# Side-chain replacements in a minibinder against a muconolactone Delta-isomerase family protein

The target was a muconolactone Delta-isomerase family protein from Actinomycetes.

Target sequence: MIGRTVTGADPAEFLVTIDFTRPADMSDSDLGALRRAEAQRARELSESGHLVRLWRVPGRWANWGLWHATDRTELDQILASLPLFPLAAITVHATATHPNDPLRGTTPPRPNDDEGQQSTWPQSL

Starting binder sequence: QIRFNPKWSKFLREIIKLLRRELRKYGFLGPPSPKDREQVRVIRLTIRLARRKLKAYEKEEKKR

Folding the sequences together gives this model.
């Protein structure tokens, strides 16, 4: 139930890239255990609304993620809580609201509501 | 690109403290159950990896 702070500023959205390095001395069994724990932590973070989307990078042990957090401090704490964090090289990409963002300052569309119709792509310059 | 971040050293220390606390709970109850063995294994692995990364960060800070 407890959500993000929304007073006068939108909850921050971050595009995060993570590249992992497998230590030479790590067994497949140990890696498997860590990956299972990572998957469980990711499910928890999705359920809490922090992890919005995650993409695998083909051919590399890496991902791109779309994350929501109150601010960069909270995001850093969340990322540090990932079991694979000690193996991670993390880049956080700062974002800002773009005037052409289709979701800029609007309520998501809802069935049978005028608000849903108003949220569809205004044509602005 | 941020490869070295002093805040990560702080978070690594806090994670190590939390995981050591969790690990003590299992030792207090005796040998872990089969399902708990996976959890203990992951906790020990994560602590070890976090310590290795923390030492690397602290070494880089001292060079400055």

All structures and binding effects described here, however plausible, were computed rather than measured.

## Step 1: Lys7→Tyr and Trp8→Lys

With Lys7→Tyr and Trp8→Lys, the design was predicted to bind about as tightly as before. In the binder's first helix, Lys7 had formed a salt bridge with target Asp76, and Trp8 had rested against target Asp76, Ala80 and Phe85. Neither new residue held a steady contact, although a new one between binder Thr46 and target Pro86 may have compensated. The starting design remained the current lead.

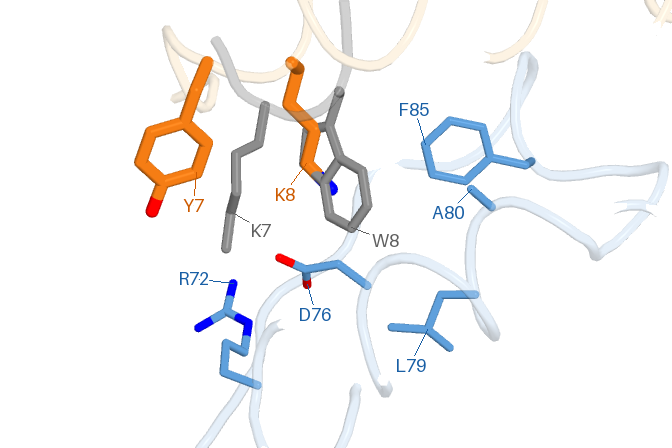
Trp8→Lys and Lys7→Tyr, with old side chains in gray, new ones in orange, and target Arg72, Asp76, Leu79, Ala80 and Phe85 in blue. Here and below, any dashes link polar atoms that lie close in one sampled model; the description keeps to bonds found in a majority of the models.

## Step 2: Phe11→Tyr and Leu45→Phe

Once Phe11→Tyr and Leu45→Phe were introduced, the predicted interaction weakened sharply. Binder Tyr11 kept the phenylalanine's contacts with target Asp76, Gln77 and Ala80. In the binder's second helix, Phe45 exchanged target Leu34 for Met26, while nearby Arg41 lost its packing and backbone hydrogen bond with target Ser29. Added bulk at either site may have disturbed the fit, and neither replacement was kept.

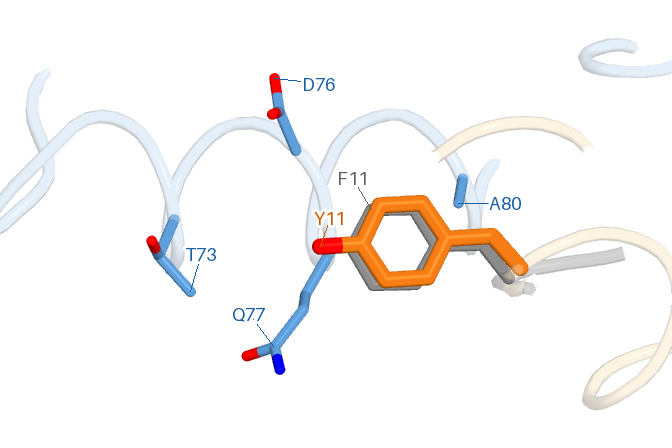
Phe11→Tyr beside target Thr73, Asp76, Gln77 and Ala80.

## Step 3: Glu38→Gln and Leu45→Phe

Relative to the current lead, Glu38→Gln with Leu45→Phe seemed to strongly disfavor complex formation in the model. Neutralizing binder Glu38 removed its salt bridge with target Arg36. Binder Phe45 again left target Leu34, lying against Asp25, Met26 and Asp30, and binder Arg41 again loosened its hold on target Ser29. Either the lost charge or the larger ring could have been responsible, and the pair was discarded.

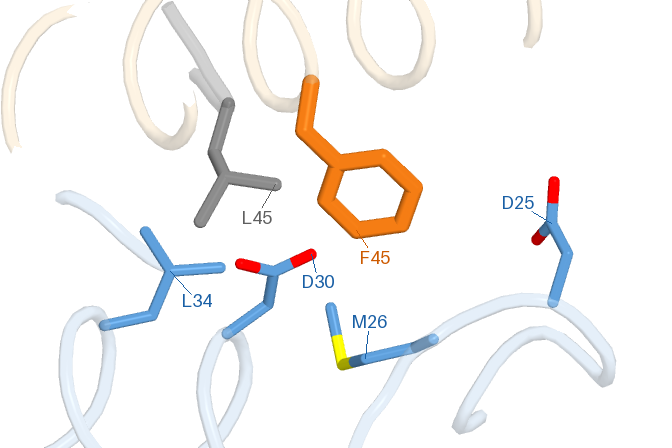
Leu45→Phe among target Asp25, Met26, Asp30 and Leu34.

## Step 4: Phe11→Ser, Leu12→Phe and Glu38→Leu

Once Phe11→Ser, Leu12→Phe and Glu38→Leu were introduced, the design became a much weaker predicted binder. Binder Ser11, probably too short, lost the packing against target Asp76, Gln77 and Ala80. Binder Leu38 still touched target Ala33 but had no charge to pair with Arg36. Binder Phe12 reached target Pro86 as well as Phe85, apparently without offsetting these losses. The current lead was unchanged.

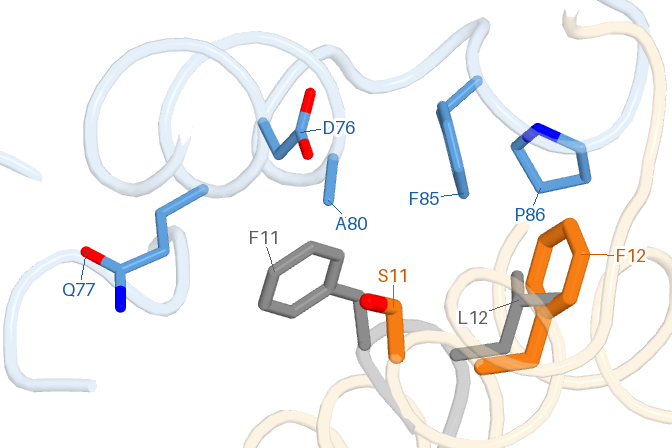
Phe11→Ser and Leu12→Phe with target Asp76, Gln77, Ala80, Phe85 and Pro86.

## Step 5: Gln1→Glu and Leu45→Phe

After Gln1→Glu and Leu45→Phe, the computed interaction weakened greatly, and both were dropped. Binder Gln1 had only grazed target Thr91, whereas Leu45 had sat against target Asp30 and Leu34. The variant could not be placed reliably, so its contacts were unknown. Phe45 had now featured in three large setbacks, which suggested a poor fit for the ring, although it was never tested alone.

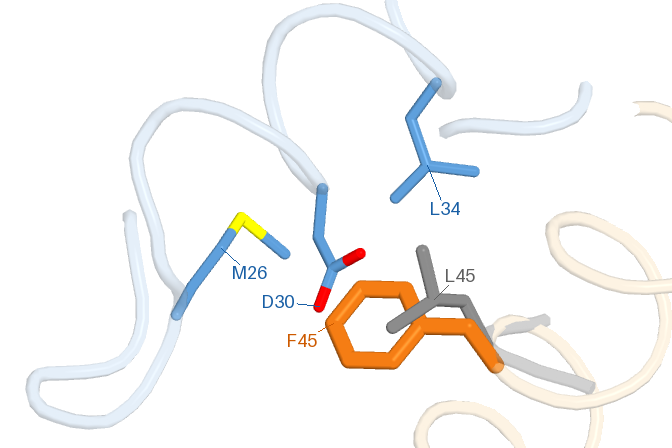
Leu45→Phe with target Met26, Asp30 and Leu34.

## Step 6: Glu38→Ala and Val42→Gly

Compared with the current lead, Glu38→Ala and Val42→Gly were predicted to disfavor complex formation severely. They removed the binder side chains that had paired with target Arg36 and covered Ala33 and Ala37 on the same target helix. Glycine may also have destabilized the binder's second helix, but no dependable binding geometry emerged to show the cause. Neither was retained.

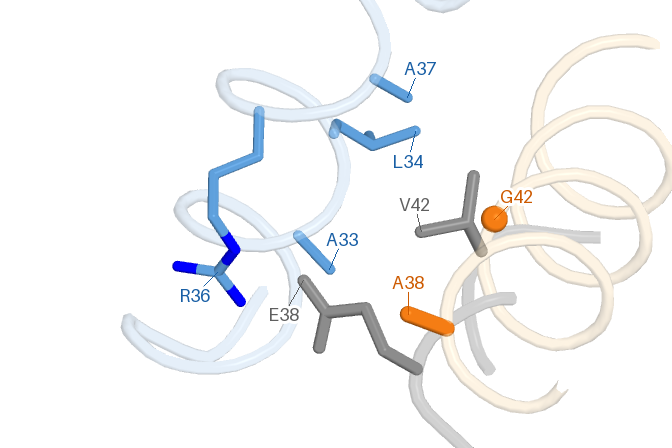
Val42→Gly and Glu38→Ala with target Ala33, Leu34, Arg36 and Ala37.

## Step 7: Glu38→Gly, Arg41→His and Val42→Gly

With Glu38→Gly, Arg41→His and Val42→Gly, the design became a far weaker binder in the prediction and was set aside. Binder Arg41 had hydrogen-bonded to target Ser29 and formed a salt bridge with Asp30, roles that a shorter, mostly neutral histidine would struggle to fill. The glycines probably cost both packing and helix stability, though the variant's placement was too uncertain to tell.

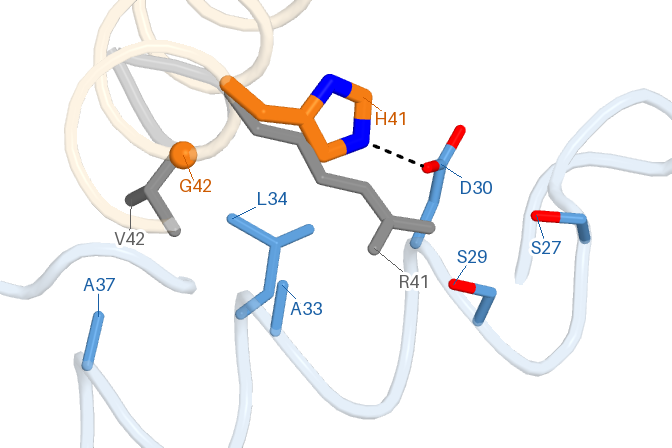
Arg41→His and Val42→Gly with target Ser29, Asp30, Ala33, Leu34 and Ala37.

## Step 8: Lys7→Gln and Arg52→Lys

Once Lys7→Gln and Arg52→Lys were introduced, the modelled interaction persisted essentially unaltered. Binder positions 7 and 52 lost their salt bridges to target Asp76 and Asp25, respectively, and the first helix lost contact with target Ala80. Possibly in compensation, binder Asn5 and Trp8 gained hydrogen bonds to target Asp76, and Trp8 reached target Ile90. The replacements were not carried forward.

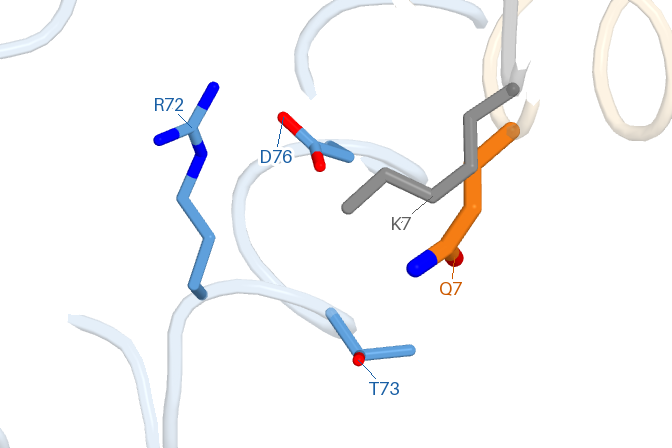
Lys7→Gln near target Arg72, Thr73 and Asp76.

## Step 9: Phe11→Trp, Leu45→Ala and Lys53→Glu

Against the current lead, Phe11→Trp, Leu45→Ala and Lys53→Glu appeared in the model to disfavor complex formation heavily. They enlarged the binder residue facing target Gln77 and Ala80, shortened the one against target Leu34, and reversed the charge of a lysine that had hydrogen-bonded to the backbone of target Ala88. Without a trustworthy bound structure, these effects could not be separated. All were discarded.

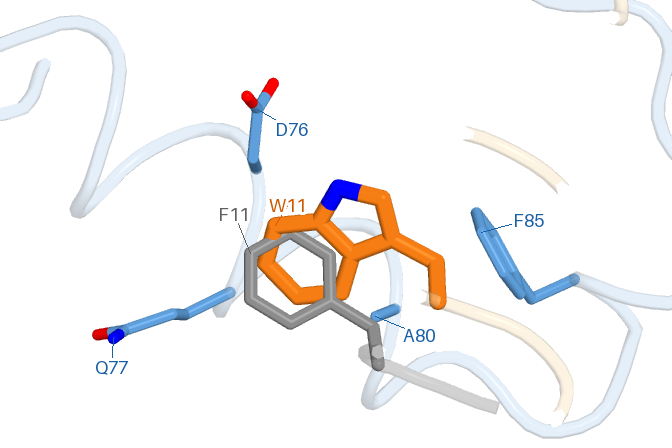
Phe11→Trp with target Asp76, Gln77, Ala80 and Phe85.

## Step 10: Gln1→Tyr, Leu12→Met and Arg41→Ser

Once Gln1→Tyr, Leu12→Met and Arg41→Ser were introduced, the design became a weaker predicted binder. Binder Tyr1 made no lasting contact, and Met12 touched target Pro86 in addition to Phe85. Binder Ser41 lost all of the arginine's interactions with target Ser29, Asp30 and Ala33, the likeliest source of the decline. The starting design was still the current lead.

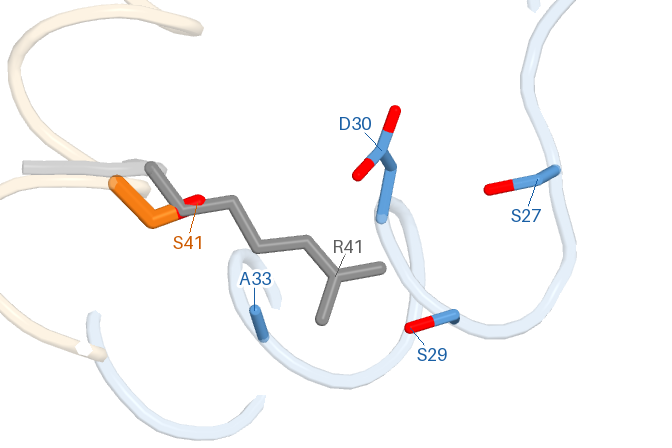
Arg41→Ser opposite target Ser27, Ser29, Asp30 and Ala33.

## Step 11: Gln1→His, Trp8→Tyr and Phe11→Leu

With Gln1→His, Trp8→Tyr and Phe11→Leu, the predicted interaction strengthened. Binder His1 had no stable target partner. Binder Tyr8 kept target Phe85 and exchanged Asp76 and Ala80 for Ile90, while binder Leu11 preserved the packing against target Asp76, Gln77 and Ala80.

In the second helix, binder Thr46 and Ala50 settled against target Pro86 as Lys53 lost its contacts. Smaller side chains at positions 8 and 11 may have let both helices seat better, but no single replacement could be credited. This variant became the current lead.

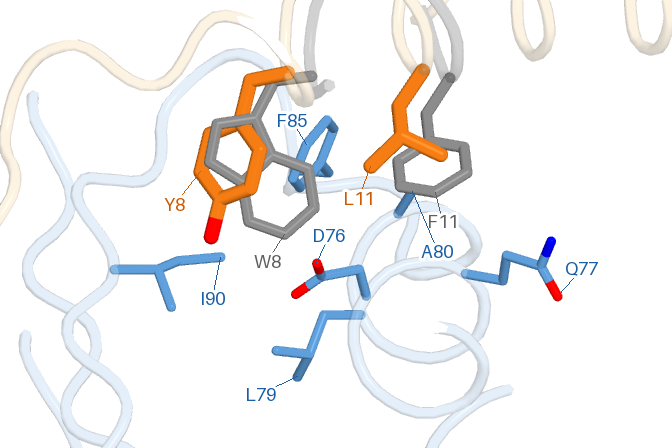
Trp8→Tyr and Phe11→Leu with target Asp76, Gln77, Ala80, Phe85 and Ile90.

## Step 12: Leu11→Trp and Glu38→Gln

Relative to the new lead, Leu11→Trp and Glu38→Gln were computed to strongly disfavor complex formation. Binder Trp11 touched target Gln77 and Ala80 but lost Asp76, and binder Ala50 left target Pro86, consistent with a bulky ring propping the surfaces apart. Binder Gln38 also gave up the salt bridge to target Arg36, an equally plausible cause. Neither replacement was adopted.

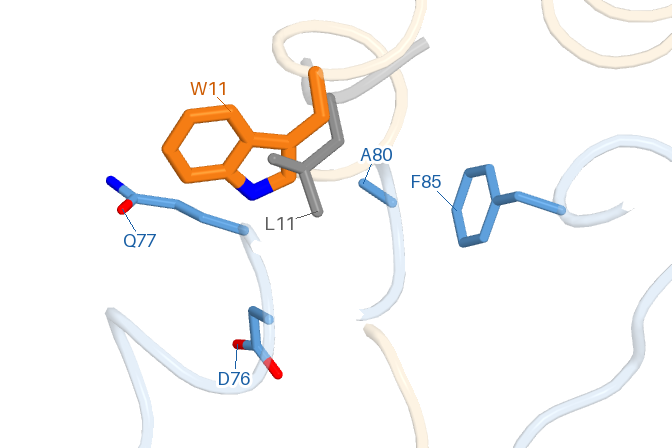
Leu11→Trp beside target Asp76, Gln77, Ala80 and Phe85.

## Step 13: Ile15→Arg and Arg41→Gln

After Ile15→Arg and Arg41→Gln, predicted binding was neither clearly tighter nor weaker. Binder Ile15 had touched target Ala80 and Phe85, whereas Arg15 lay against target Ser81 and hydrogen-bonded to its backbone. Binder Gln41 replaced the arginine's network with only a hydrogen bond to target Asp30. A gain and a loss may have cancelled, or both effects may have been small. The current lead stood.

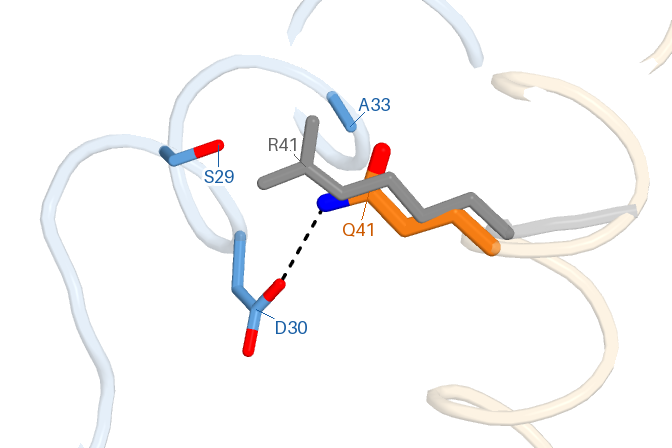
Arg41→Gln facing target Ser29, Asp30 and Ala33.

## Step 14: Lys7→Thr and Ile15→Arg

Once Lys7→Thr and Ile15→Arg were introduced, the computed interaction strengthened. Binder Lys7 had paired with target Asp76 but also sat near the positive charge of target Arg72; Thr7 packed against Asp76 without that potential repulsion. Binder Arg15 again hydrogen-bonded to the backbone of target Ser81, this time with binder Arg41 intact. Either replacement could have contributed, and both entered the current lead.

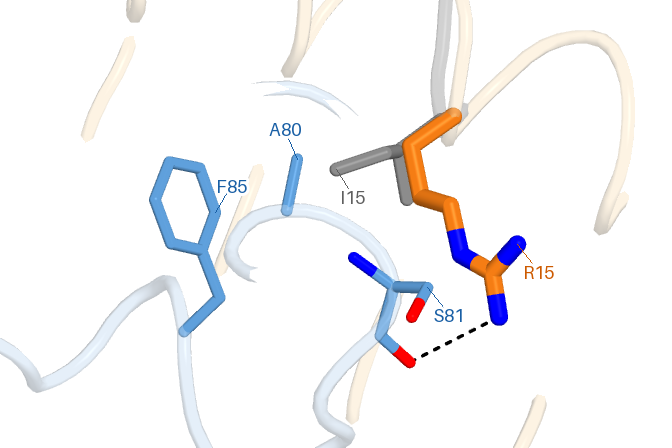
Ile15→Arg beside target Ala80, Ser81 and Phe85.

## Step 15: Leu11→Phe and Gln39→Arg

Compared with this lead, Leu11→Phe and Gln39→Arg seemed to disfavor complex formation in the model. Binder position 39 had no steady target contact before or after. Binder Phe11 kept target Asp76 and Gln77 but lost Ala80, and binder Thr7, Tyr8 and Thr46 lost their packing against target Asp76, Ile90 and Pro86, respectively. The ring may have shifted the binder, and the pair was not kept.

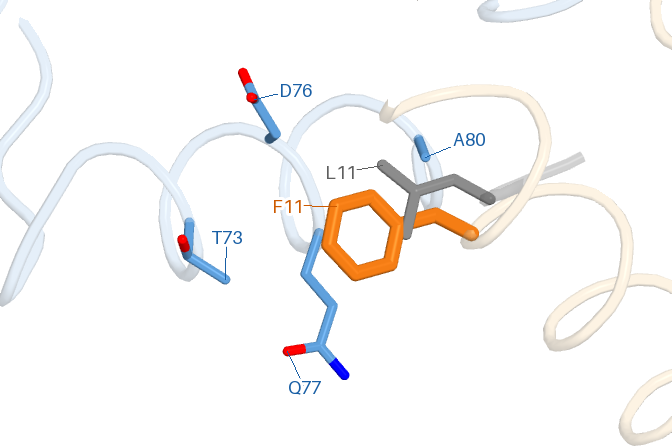
Leu11→Phe with target Thr73, Asp76, Gln77 and Ala80.

## Step 16: Leu11→Phe and Lys59→Ala

With Leu11→Phe and Lys59→Ala, the design became a weaker predicted binder. Neither residue at binder position 59 engaged the target steadily. Phe11 retained all of the leucine's partners this time, yet binder Thr7, Tyr8 and Thr46 lost the same contacts as in the previous step. The cost therefore appeared to fall on surrounding positions, and the current lead was retained.

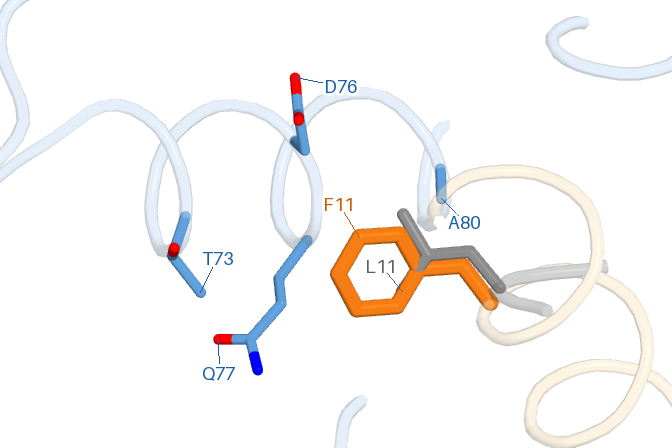
Leu11→Phe against target Thr73, Asp76, Gln77 and Ala80.

## Step 17: Phe4→Thr and Leu11→Phe

Once Phe4→Thr and Leu11→Phe were introduced, the modelled interaction weakened. Binder position 4, in a loop, made no persistent target contact in either form. Binder Phe11 lost target Gln77, while binder Thr7 and Tyr8 again slipped from target Asp76 and Ile90, respectively. This pointed further toward the phenylalanine, and both replacements were dropped.

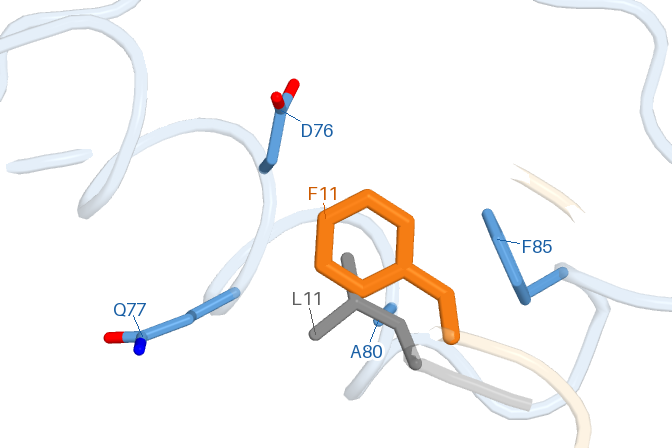
Leu11→Phe near target Asp76, Gln77, Ala80 and Phe85.

## Step 18: Leu11→Phe, Leu18→Ala and Arg41→Gln

Relative to the current lead, Leu11→Phe, Leu18→Ala and Arg41→Gln were predicted to disfavor complex formation, and none was kept. Binder position 18 had no steady target partner. Binder Gln41 lost target Ser29 and traded the salt bridge with Asp30 for a hydrogen bond. Phe11 preserved the leucine's contacts, but binder Tyr8 lost target Ile90, as it had whenever phenylalanine was restored, suggesting that leucine fitted this setting better.

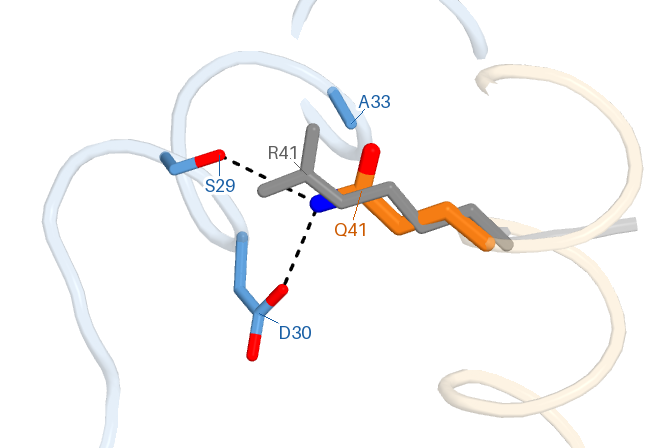
Arg41→Gln beside target Ser29, Asp30 and Ala33.

## The final design and what the predictions favored

The best design overall came from step 14 and carried Gln1→His, Lys7→Thr, Trp8→Tyr, Phe11→Leu and Ile15→Arg. It was predicted to bind better than the starting design, and its interface was modelled with confidence.

Final binder sequence: HIRFNPTYSKLLRERIKLLRRELRKYGFLGPPSPKDREQVRVIRLTIRLARRKLKAYEKEEKKR

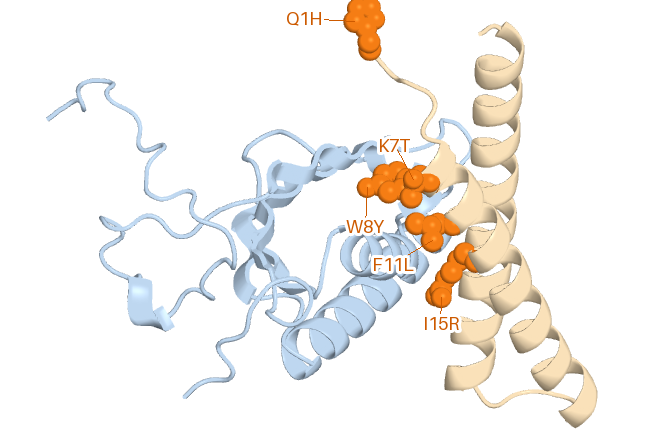
The final complex, with the target in pale blue, the binder in pale orange and side chains that differ from the start as orange spheres.

On the binder's first helix, the predictions favored moderately sized side chains against the target surface from Asp76 to Ile90. Binder Leu11 covered target Asp76, Gln77 and Ala80, and Leu12 met target Phe85. Binder Tyr8 spanned target Phe85 and Ile90 and, in the final complex, hydrogen-bonded to Asp76. Flanking these were a neutral Thr7 at target Asp76 and a long hydrogen-bond donor, Arg15, at target Ser81. The gains came from combined replacements, so individual contributions remained inferred.

On the second helix, the favored design matched the target's charges, with binder Glu38, Arg41 and Arg52 opposite target Arg36, Asp30 and Asp25, respectively. Every variant lacking Glu38 fared far worse, always alongside other changes, whereas Gln41 and Lys52 were each tolerated in one combination. Nonaromatic side chains supplied the packing: Val42 against target Ala33 and Ala37, Leu45 against target Asp30 and Leu34, and Thr46, Leu49 and Ala50 around target Pro86.

The predictions argued against combinations that replaced binder Leu11 with an aromatic residue, put serine at position 11 or 41, put phenylalanine or alanine at position 45, removed the charge at position 38, or introduced glycine into the contact face of the second helix.